# Reading an antibody interface with ThiS, mutation by mutation

An arginine near the C-terminus of ThiS, a bacterial sulfur carrier protein, offers an antibody several things to hold: a positive charge, a long hydrocarbon stem and a backbone able to form hydrogen bonds.

Target sequence: MKIRVNGEERETAEGTTVAGLLEELAVKARGIAVDLNGEVVPRSAHRTTVLREGDAVEIVRMVGGG

Starting antibody Fv: VH: QVQLQQWGAGLLKPSETLSLTCAVYGGSFSYQYWSWIRQPPGKGLEWIGEIYYSGSTNYNPSLKSRVTMSVDTSKNQFSLKVSSVTAADTAVYFCARDFLTGLPMDVWGKGTTVTVSS VL: QSVLTQPPSASGTPGQRVSISCSGSSSNIGDENVWWYQQLPGTAPKLLIFNDNKRPSGVPDRFSGSKSGTSASLAISGLRSEDEADYYCAAWDDSLNAAVFGTGTKVTVL

Predicted starting complex, target first:
């Protein structure tokens, strides 16, 4: 399936979760925030939030965390 | 495909403010981190900091007190200011695209030589 | 003070293998991915290796990266005259919340 990650198109397997995407990208969950289609996905929901065709994912560094 | 064009004043006196701008062509400005890196003559690379397209910043702690970055989303540009310059700020300054996700600093500008007179 | 330490130079003859070390700490290489950059004279750096050992499209497979503990290594096999350049490791440092570059290694082809 095709999704966008920080504005760039990417293919990933159907059923991929937010946590699974972060593993594919080698991005550590600590110190980052995830937005899915304009909605914040809390870290506690990363493993249960399933991505769908055409989803827009935004990964950012946390403000004030550094 | 993505190309970065950078400019700014190349010769400064001590205590002046360095000001550089980088324009992004051929790709998305939004949803990206944009970085500045410098290289003193004959020396290594030093990361200055990064700015998200929406304006959030993260600076190298050794420079943080003197550095300000900004974005102009209407022009697809981001800028660097370094205040109170000294001869130690003489360097080639590069802008770069920083893909947080997997390809950090994968596209670079050509560099701008900045000389601070003694 | 440089956070990532590299030897200042390395050399080899054409066709040989050259390795460049990058020594860091638990706050960077020990816990974060390693990148490598090639800088030809008078040019901007070019991404050579990312995520410890992966090559971007267009980078020859004679360039390889590896990581063990708090150290990383770049190897150049089949050394060619066009490989004369400066090479920098880089990583995110969790305690600084910043990217850090290695001290740089000048590779000379003899």
């Amino acid at each position: 399936m095709k999704i966008r990650v920080n504005g760039e198109e990417r293919e990933t397997a159907e059923g991929t979760t937010v946590a699974g995407l972060l593993e594919e990208l080698a991005v550590k969950a600590r110190g980052i925030a995830v937005d899915l289609n304009g909605e914040v996905v809390p870290r506690s929901a990363h493993r249960t939030t399933v991505l769908r065709e055409g989803d827009a994912v935004e990964i950012v560094r946390m403000v004030g965390g550094g | 495909q993505v190309q970065l064009q950078q400019w700014g004043a190349g010769l400064l006196k001590p205590s002046e403010t360095l000001s550089l701008t980088c324009a992004v062509y051929g790709g998305s400005f939004s949803y990206q981190y944009w970085s500045w890196i410098r290289q003193p003559p004959g020396k290594g690379l030093e990361w200055i900091g990064e700015i998200y397209y929406s304006g959030s910043t993260n600076y190298n702690p050794s420079l943080k007190s003197r550095v300000t970055m900004s974005v102009d989303t209407s022009k697809n540009q981001f800028s660097l200011k370094v205040s109170s310059v000294t001869a130690a700020d003489t360097a080639v300054y590069f802008c770069a695209r920083d893909f947080l996700t997997g390809l950090p600093m994968d596209v670079w500008g050509k560099g701008t030589t900045v000389t601070v007179s003694s | 003070q440089s956070v990532l330490t590299q030897p200042p130079s390395a050399s080899g003859t054409p066709g040989q293998r050259v390795s460049i070390s990058c020594s860091g700490s638990s706050s960077n290489i020990g816990d974060e991915n390693v990148w490598w950059y090639q800088q030809l004279p008078g040019t901007a750096p070019k991404l050579l290796i990312f995520n410890d050992n992966k090559r971007p499209s267009g980078v020859p497979d004679r360039f390889s990266g590896s990581k063990s503990g708090t150290s990383a290594s770049l190897a150049i096999s089949g050394l060619r005259s066009e490989d004369e350049a400066d090479y920098y490791c880089a990583a995110w440092d969790d305690s600084l919340n910043a990217a850090v570059f290695g001290t740089g290694t000048k590779v000379t082809v003899l």

Numbering is sequential along each chain; antibody residues carry VH or VL, and all others belong to ThiS. Every structure and outcome here comes from computation, with nothing measured at the bench.

That arginine, Arg61, lies in a strand and initially meets VH Tyr33, VH Glu50, VH Leu100 and VL Trp92. Along the same strand, VH Tyr52 covers Glu58 and Val60, while VL reaches a loop bearing Ala26, Lys28 and Arg30. Each trial mutates the best design so far, called the template, and is compared with it.

## Trial 1: VH Tyr53Pro + VL Asn33Pro

What happens when prolines enter CDR-H2 and CDR-L1?

Prediction: The pair ranks far lower, and the template stands. VH Tyr53 only grazes Glu58, while VL Asn33 hydrogen-bonds to the Ala26 backbone. The variant cannot be placed reliably on ThiS. Proline restricts the backbone and donates no hydrogen bond, so either loop may be disturbed.

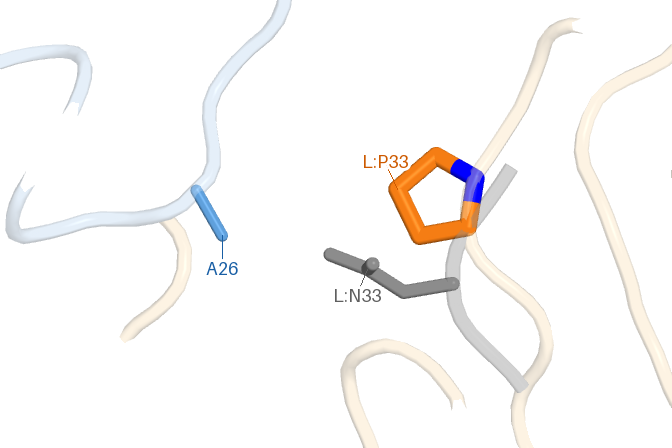
VL Asn33Pro beside Ala26, with the old side chain gray, the new one orange and the target blue. The close-ups each come from a single predicted structure, whose polar contacts are dashed; only those that persist from model to model count as bonds in the text.

## Trial 2: VL Asp94Phe

How does an aromatic ring compare with an acid in CDR-L3?

Prediction: It outperforms the template in silico by a wide margin and is carried forward. VL Asp94 forms a salt bridge with Arg30; phenylalanine rests against that arginine instead. Elsewhere, VL Asp31 loses its backbone hydrogen bond to Lys28. Covering an arginine with a ring may be worth more here than a charge pair that competes with water.

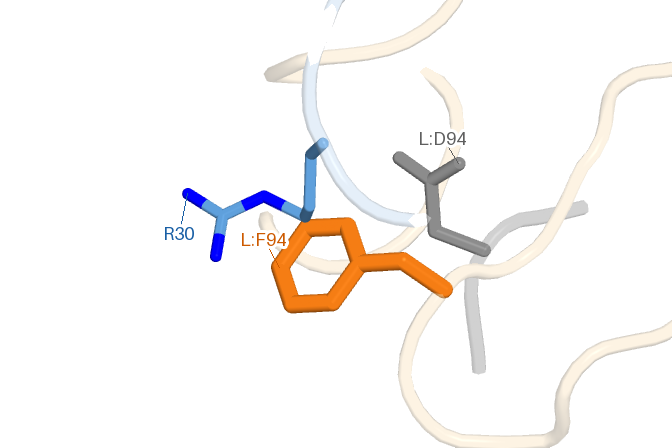
VL Asp94Phe beside target Arg30.

## Trial 3: VH Thr101Asn + VL Trp92Tyr

What follows from an amide in CDR-H3 and a smaller aromatic in CDR-L3?

Prediction: Together they are predicted to be strongly deleterious, and neither is kept. The contact at VH 101 shifts from Ile59 to Leu25, while VL Tyr92 lies against Arg61 as tryptophan does. Asparagine may be too polar for these neighbors, or tyrosine may cover the arginine less well.

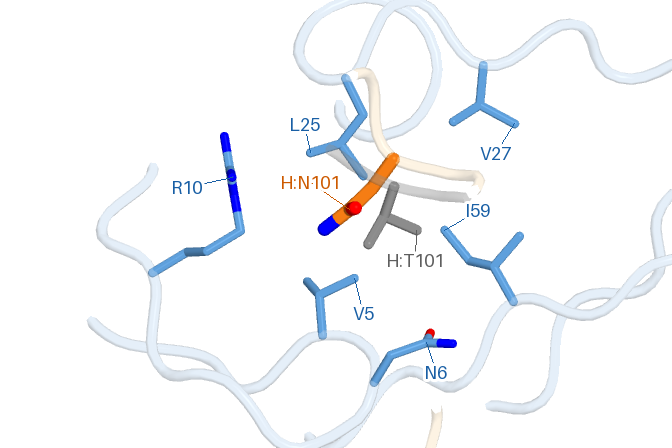
VH Thr101Asn among target residues including Leu25, Val27 and Ile59.

## Trial 4: VH Leu100Tyr + VL Asn33Trp

How do large aromatics fare in CDR-H3 and CDR-L1?

Prediction: The variant underperforms badly in silico and is dropped. VH Leu100 sits against Val60 and Arg61, whereas tyrosine finds no lasting contact. VL Trp33 preserves the bond to the Ala26 backbone and adds packing against Ala26 and Lys28. The lost leucine contacts seem the likelier cause, though neither mutation is tested alone.

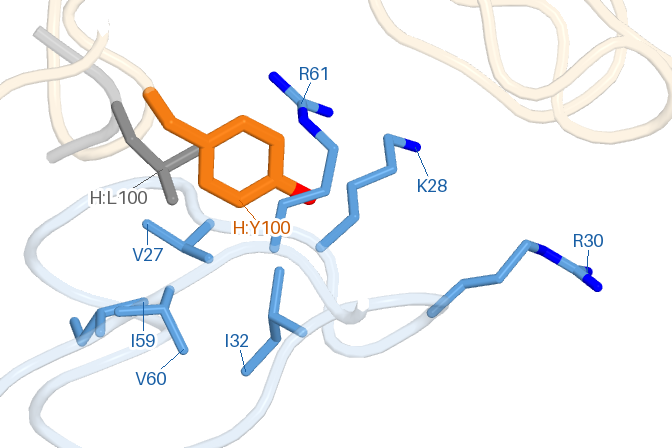
VH Leu100Tyr with target residues including Ile32, Ile59, Val60 and Arg61.

## Trial 5: VH Gly102Lys

What does a long, positive side chain do at this CDR-H3 glycine?

Prediction: The mutation is predicted to be neutral, so the template keeps glycine. That residue makes no consistent contact, and lysine merely brushes Glu8. Opposite charges come close without forming a salt bridge, which may explain why little changes.

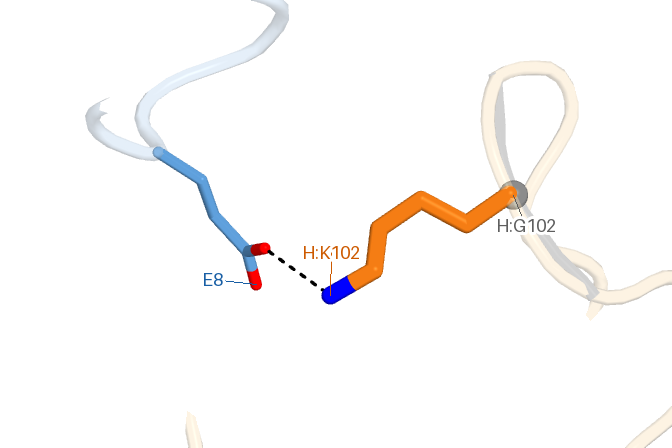
VH Gly102Lys near target Glu8.

## Trial 6: VH Tyr52His + VL Phe94Leu

What if aromatic residues in CDR-H2 and CDR-L3 give way to smaller ones?

Prediction: The design ranks much lower and is set aside. In the template, VH Tyr52 hydrogen-bonds to Glu58 and lies across Glu58 and Val60, while VL Phe94 covers Arg30. Smaller side chains might leave these surfaces exposed, but the modelled complex is too uncertain to tell.

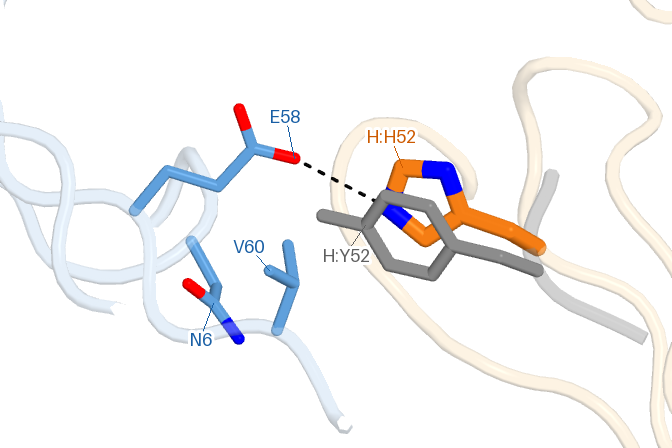
VH Tyr52His with target Asn6, Glu58 and Val60.

## Trial 7: VH Tyr31Asn + VH Leu100Phe

What comes of removing a ring from CDR-H1 and adding one to CDR-H3?

Prediction: The combination is predicted to be highly damaging, leaving the template unchanged. VH Asn31 retains tyrosine's contacts with Asn6 but swaps packing against Glu58 for a hydrogen bond. VH Phe100 keeps Val60 and Arg61 and also reaches Ile59. These contacts do not readily explain so large a drop.

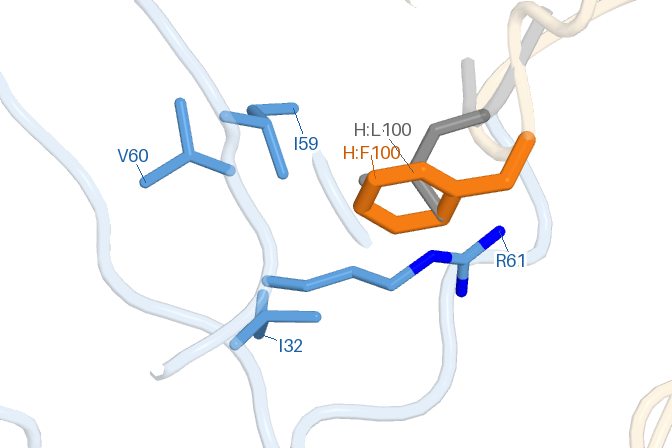
VH Leu100Phe with target Ile32, Ile59, Val60 and Arg61.

## Trial 8: VH Tyr33Trp + VH Ser56Ile + VL Trp92Asp

How does extra bulk in CDR-H1 and CDR-H2 combine with an acid in CDR-L3?

Prediction: The trio ranks far lower and is discarded. VH Tyr33 touches Val60 and Arg61 and bonds to the arginine's backbone, VL Trp92 leans on Arg61, and VH Ser56 skims Val63. No trustworthy arrangement emerges for the variant, perhaps because both rings around Arg61 change at once.

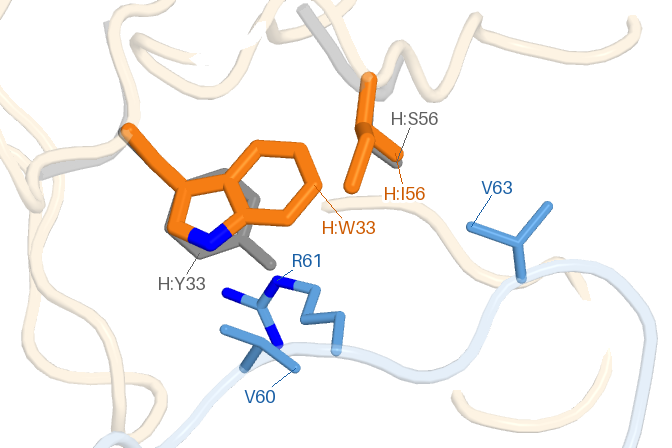
VH Tyr33Trp + VH Ser56Ile, overlaid on the template's pose, with target Val60, Arg61 and Val63.

## Trial 9: VH Tyr52Arg + VL Phe94Asp

What happens when charges replace rings in CDR-H2 and CDR-L3?

Prediction: This variant greatly underperforms in silico and is not retained. The rings it removes cover Glu58, Val60 and Arg30. On paper the new charges complement Glu58 and Arg30, yet no dependable complex results. The VL mutation reverses trial 2, so it probably contributes to the loss.

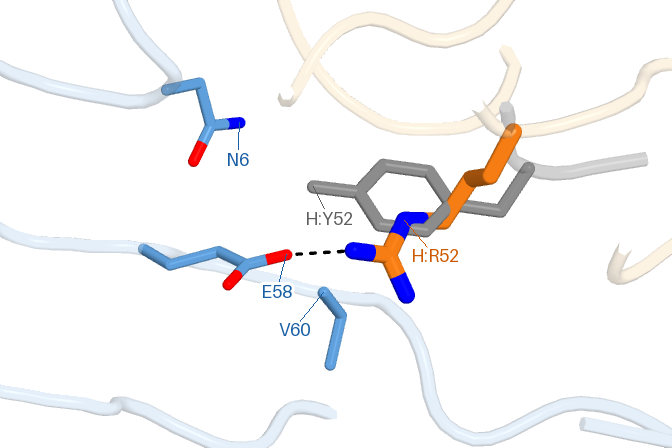
VH Tyr52Arg with target Asn6, Glu58 and Val60.

## Trial 10: VH Ser54Arg + VL Glu32Gln

What is the effect of adding a base to CDR-H2 and removing an acid from CDR-L1?

Prediction: The pair is predicted to be beneficial, giving a new template. VH Arg54 forms a salt bridge with Glu58, where serine has no stable contact. VL Glu32 scarcely reaches Lys28, whereas glutamine, whose amide can donate a hydrogen bond, bonds to the Arg30 backbone. VL Asn33 gains packing against Lys28, although VH Tyr31 loses its backbone bond to Asn6 and VL Asp31 its salt bridge with Arg30. This trial alone cannot divide the credit.

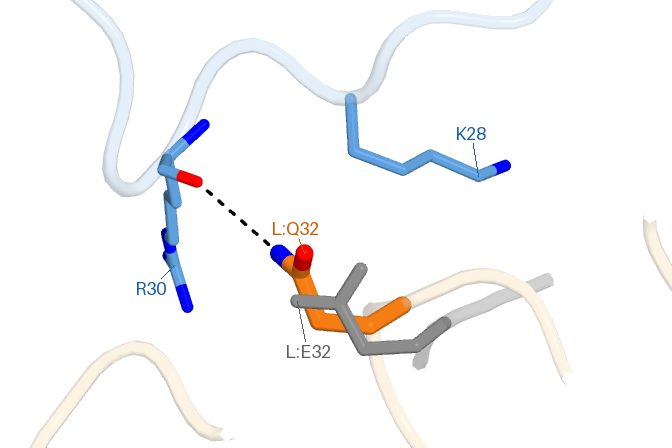
VL Glu32Gln with target Lys28 and Arg30.

## Trial 11: VH Tyr52Lys

How does lysine, on its own, compare with this CDR-H2 tyrosine?

Prediction: It ranks far lower, and tyrosine stays. Lysine makes a salt bridge with Glu58 in place of tyrosine's hydrogen bond and its packing against Glu58 and Val60. VH Arg54 loses its own bridge to Glu58, and VL Gln32 its bond to Arg30. New contacts, VH Asn58 with Val63 and a VL Asp31 salt bridge with Arg30, do not compensate. Charge appears to be a poor substitute for this ring.

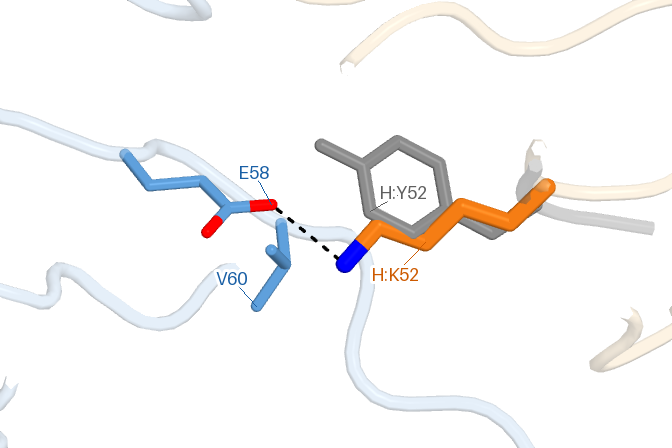
VH Tyr52Lys with target Glu58 and Val60.

## Trial 12: VH Tyr52Asp + VH Arg54His + VL Asp31Glu

What if CDR-H2 becomes more negative while an acid in CDR-L1 lengthens?

Prediction: The set is predicted to be severely deleterious and is left behind. In the template, both VH residues engage Glu58, and VL Asp31 rests on Arg30. The variant's placement is unreliable, so its contacts are unknown. Repulsion between VH Asp52 and Glu58 is one plausible contributor.

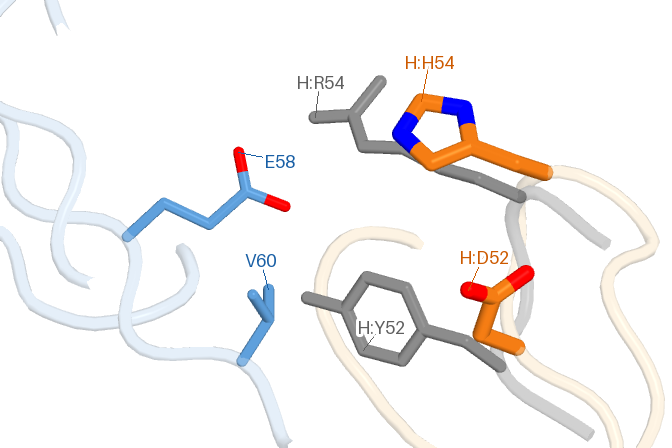
VH Tyr52Asp + VH Arg54His with target Glu58 and Val60.

## Trial 13: VH Tyr31Asn + VL Asn33Tyr

What results when CDR-H1 and CDR-L1 exchange tyrosine and asparagine?

Prediction: The exchange underperforms heavily in silico, so the template holds. VH Asn31 still touches Asn6 and hydrogen-bonds to Glu58, but lacks tyrosine's packing against Gly7 and Glu58. VL Tyr33 lies against Ala26 and Lys28 without the Ala26 backbone bond. VL Gln32 also loses its bond to Arg30, while VH Thr101 gains Val5 and VL Asp31 regains its Arg30 salt bridge. Lost packing and lost backbone bonds could both matter.

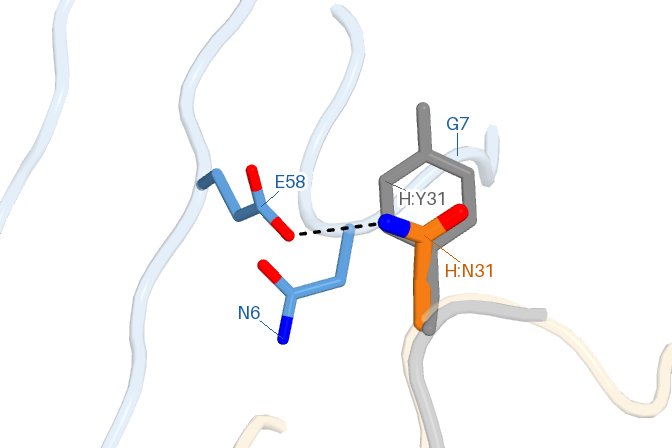
VH Tyr31Asn with target Asn6, Gly7 and Glu58.

## Trial 14: VH Gln32Leu + VH Phe99Ser + VH Thr101Val

What does redistributing polar and nonpolar residues across CDR-H1 and CDR-H3 do?

Prediction: The design ranks higher and becomes the template. VH Val101, with a methyl in place of threonine's hydroxyl, keeps Ile59 and adds Asn6 and Leu25. Neither residue at VH 32 holds the target, and VH Ser99 gives up only a faint touch on Glu8. A better nonpolar fit at VH 101 is an appealing explanation, but no variant isolates it.

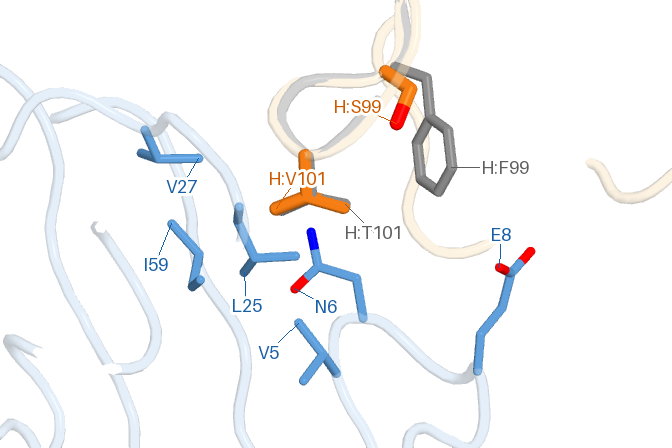
VH Thr101Val + VH Phe99Ser with target residues including Asn6, Glu8, Leu25 and Ile59.

## Trial 15: VH Tyr33Trp + VH Glu50Gly + VH Tyr52Lys

How does a larger CDR-H1 ring fare alongside glycine and lysine in CDR-H2?

Prediction: These mutations are predicted to be very damaging, and none is adopted. VH Trp33 only grazes Val60 and Arg61, losing tyrosine's backbone bond, and glycine removes the VH Glu50 salt bridge with Arg61. VH Lys52 pairs with Glu58 and still touches Val60, but VH Tyr31 slips off Glu58 and VL Gln32 loses its Arg30 bond. A looser hold on Arg61 probably compounds the lysine's cost seen in trial 11.

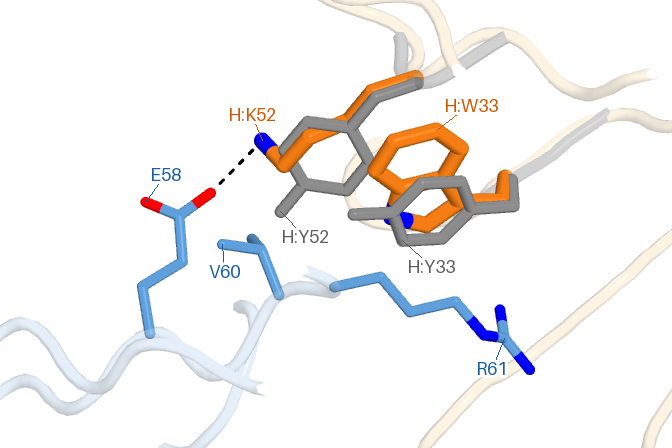
VH Tyr52Lys + VH Tyr33Trp with target Glu58, Val60 and Arg61.

## Trial 16: VH Tyr31Trp + VH Leu100Asn + VL Asn33Gln

What if residues in CDR-H1 and CDR-L1 grow while a CDR-H3 leucine turns polar?

Prediction: The variant ranks much lower and is not kept. VH Trp31 preserves packing against Asn6, Gly7 and Glu58; VL Gln33 keeps the Ala26 bond but leaves Lys28. VH Asn100 loses all of leucine's contacts, now with Ile32, Ile59, Val60 and Arg61. Nearby, VH Asp98 loses a salt bridge with Arg61, VH Tyr52 stops packing against Glu58, and VH Val101 trades Asn6 for Val60. Removing leucine may unsettle its neighbors, though the other mutations could contribute.

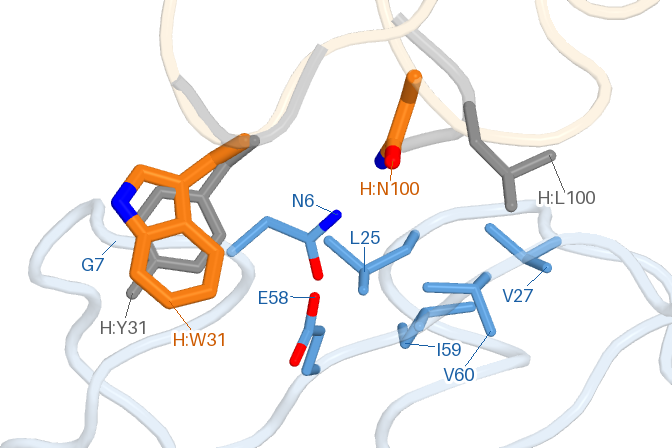
VH Tyr31Trp + VH Leu100Asn with target residues including Asn6, Gly7, Glu58, Ile59 and Val60.

## Trial 17: VH Tyr52Ile + VL Asn97Trp

What do a branched hydrocarbon in CDR-H2 and an indole in CDR-L3 bring?

Prediction: The pair underperforms in silico, and the template remains. VH Ile52 keeps Val60 but loses Glu58. VL Trp97 retains asparagine's bond to the Met62 backbone and spreads over Gly31, Arg61, Met62 and the glycine tail. Meanwhile, VH Tyr33 and VH Glu50 stop packing against Arg61, and VL Gln32 loses its Arg30 bond. The broad new contact apparently fails to repay these losses.

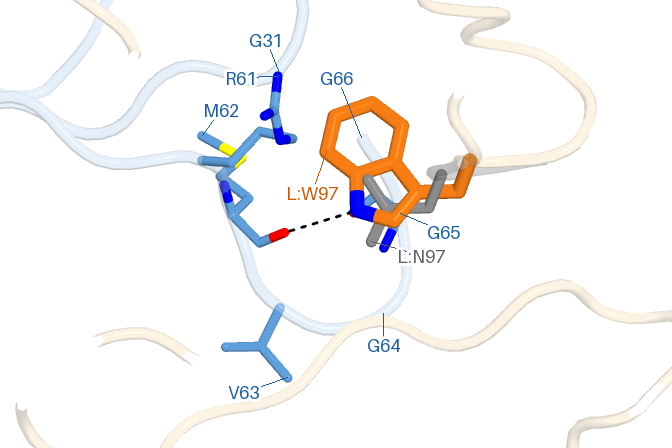
VL Asn97Trp with target Gly31 and Arg61 through Gly66.

## Trial 18: VH Arg54Ser

What happens when this CDR-H2 position returns to serine?

Prediction: The reversion is predicted to be tolerated, ranking about level, and the template keeps arginine. The salt bridge with Glu58 disappears, and serine makes no lasting contact. That bridge therefore seems dispensable, which points to VL Glu32Gln as the likelier source of the gain in trial 10, although the template has since changed.

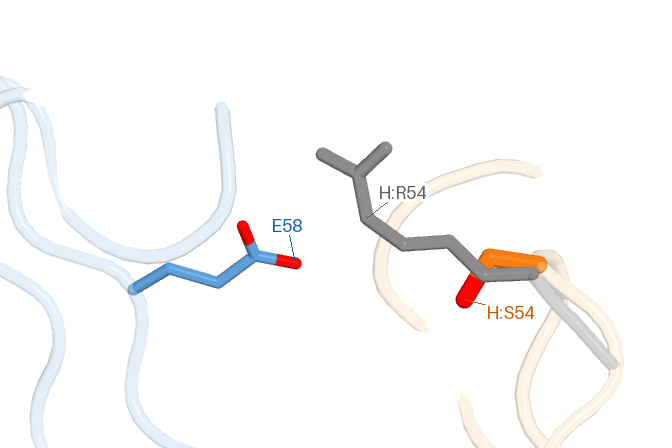
VH Arg54Ser beside target Glu58.

## The resulting design

The best design is that of trial 14, which ranks far higher than the start. It carries VH Gln32Leu + VH Ser54Arg + VH Phe99Ser + VH Thr101Val + VL Glu32Gln + VL Asp94Phe, and its interface is modelled with confidence.

Final sequence: VH: QVQLQQWGAGLLKPSETLSLTCAVYGGSFSYLYWSWIRQPPGKGLEWIGEIYYRGSTNYNPSLKSRVTMSVDTSKNQFSLKVSSVTAADTAVYFCARDSLVGLPMDVWGKGTTVTVSS VL: QSVLTQPPSASGTPGQRVSISCSGSSSNIGDQNVWWYQQLPGTAPKLLIFNDNKRPSGVPDRFSGSKSGTSASLAISGLRSEDEADYYCAAWDFSLNAAVFGTGTKVTVL

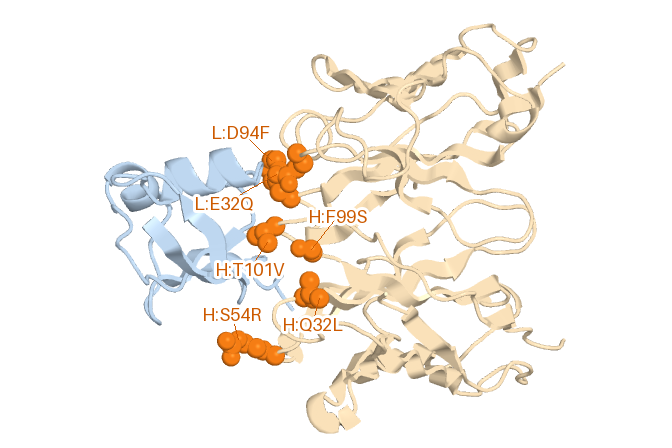
The whole final complex, with ThiS pale blue, the antibody pale orange and side chains that differ from the start as orange spheres.

## What ThiS wants from a binder

The predictions favor close packing along the strand from Glu58 to Arg61. Tyrosine at VH 52 supplies both a ring and a hydrogen bond, and every variant replacing it ranks lower. Around Arg61, the favored arrangement combines aromatics at VH 33 and VL 92 with acids at VH 50 and VH 98. Leucine at VH 100 and valine at VH 101 suit the nonpolar patch around Ile59, while VH Tyr31 covers Asn6 and Gly7. Apart from VH 52, these preferences rest on contacts and combined mutations.

Along the loop from Ala26 to Arg30, the predictions clearly favor phenylalanine over aspartate at VL 94 and, more tentatively, the amides VL Gln32 and VL Asn33 for bonding to the target backbone.

They argue against trading interface rings for charges, even complementary ones, and suggest caution with prolines in contacting loops or with aromatic or polar residues at VH 100. Extra positive charge at VH 54 or VH 102 makes little difference to predicted binding.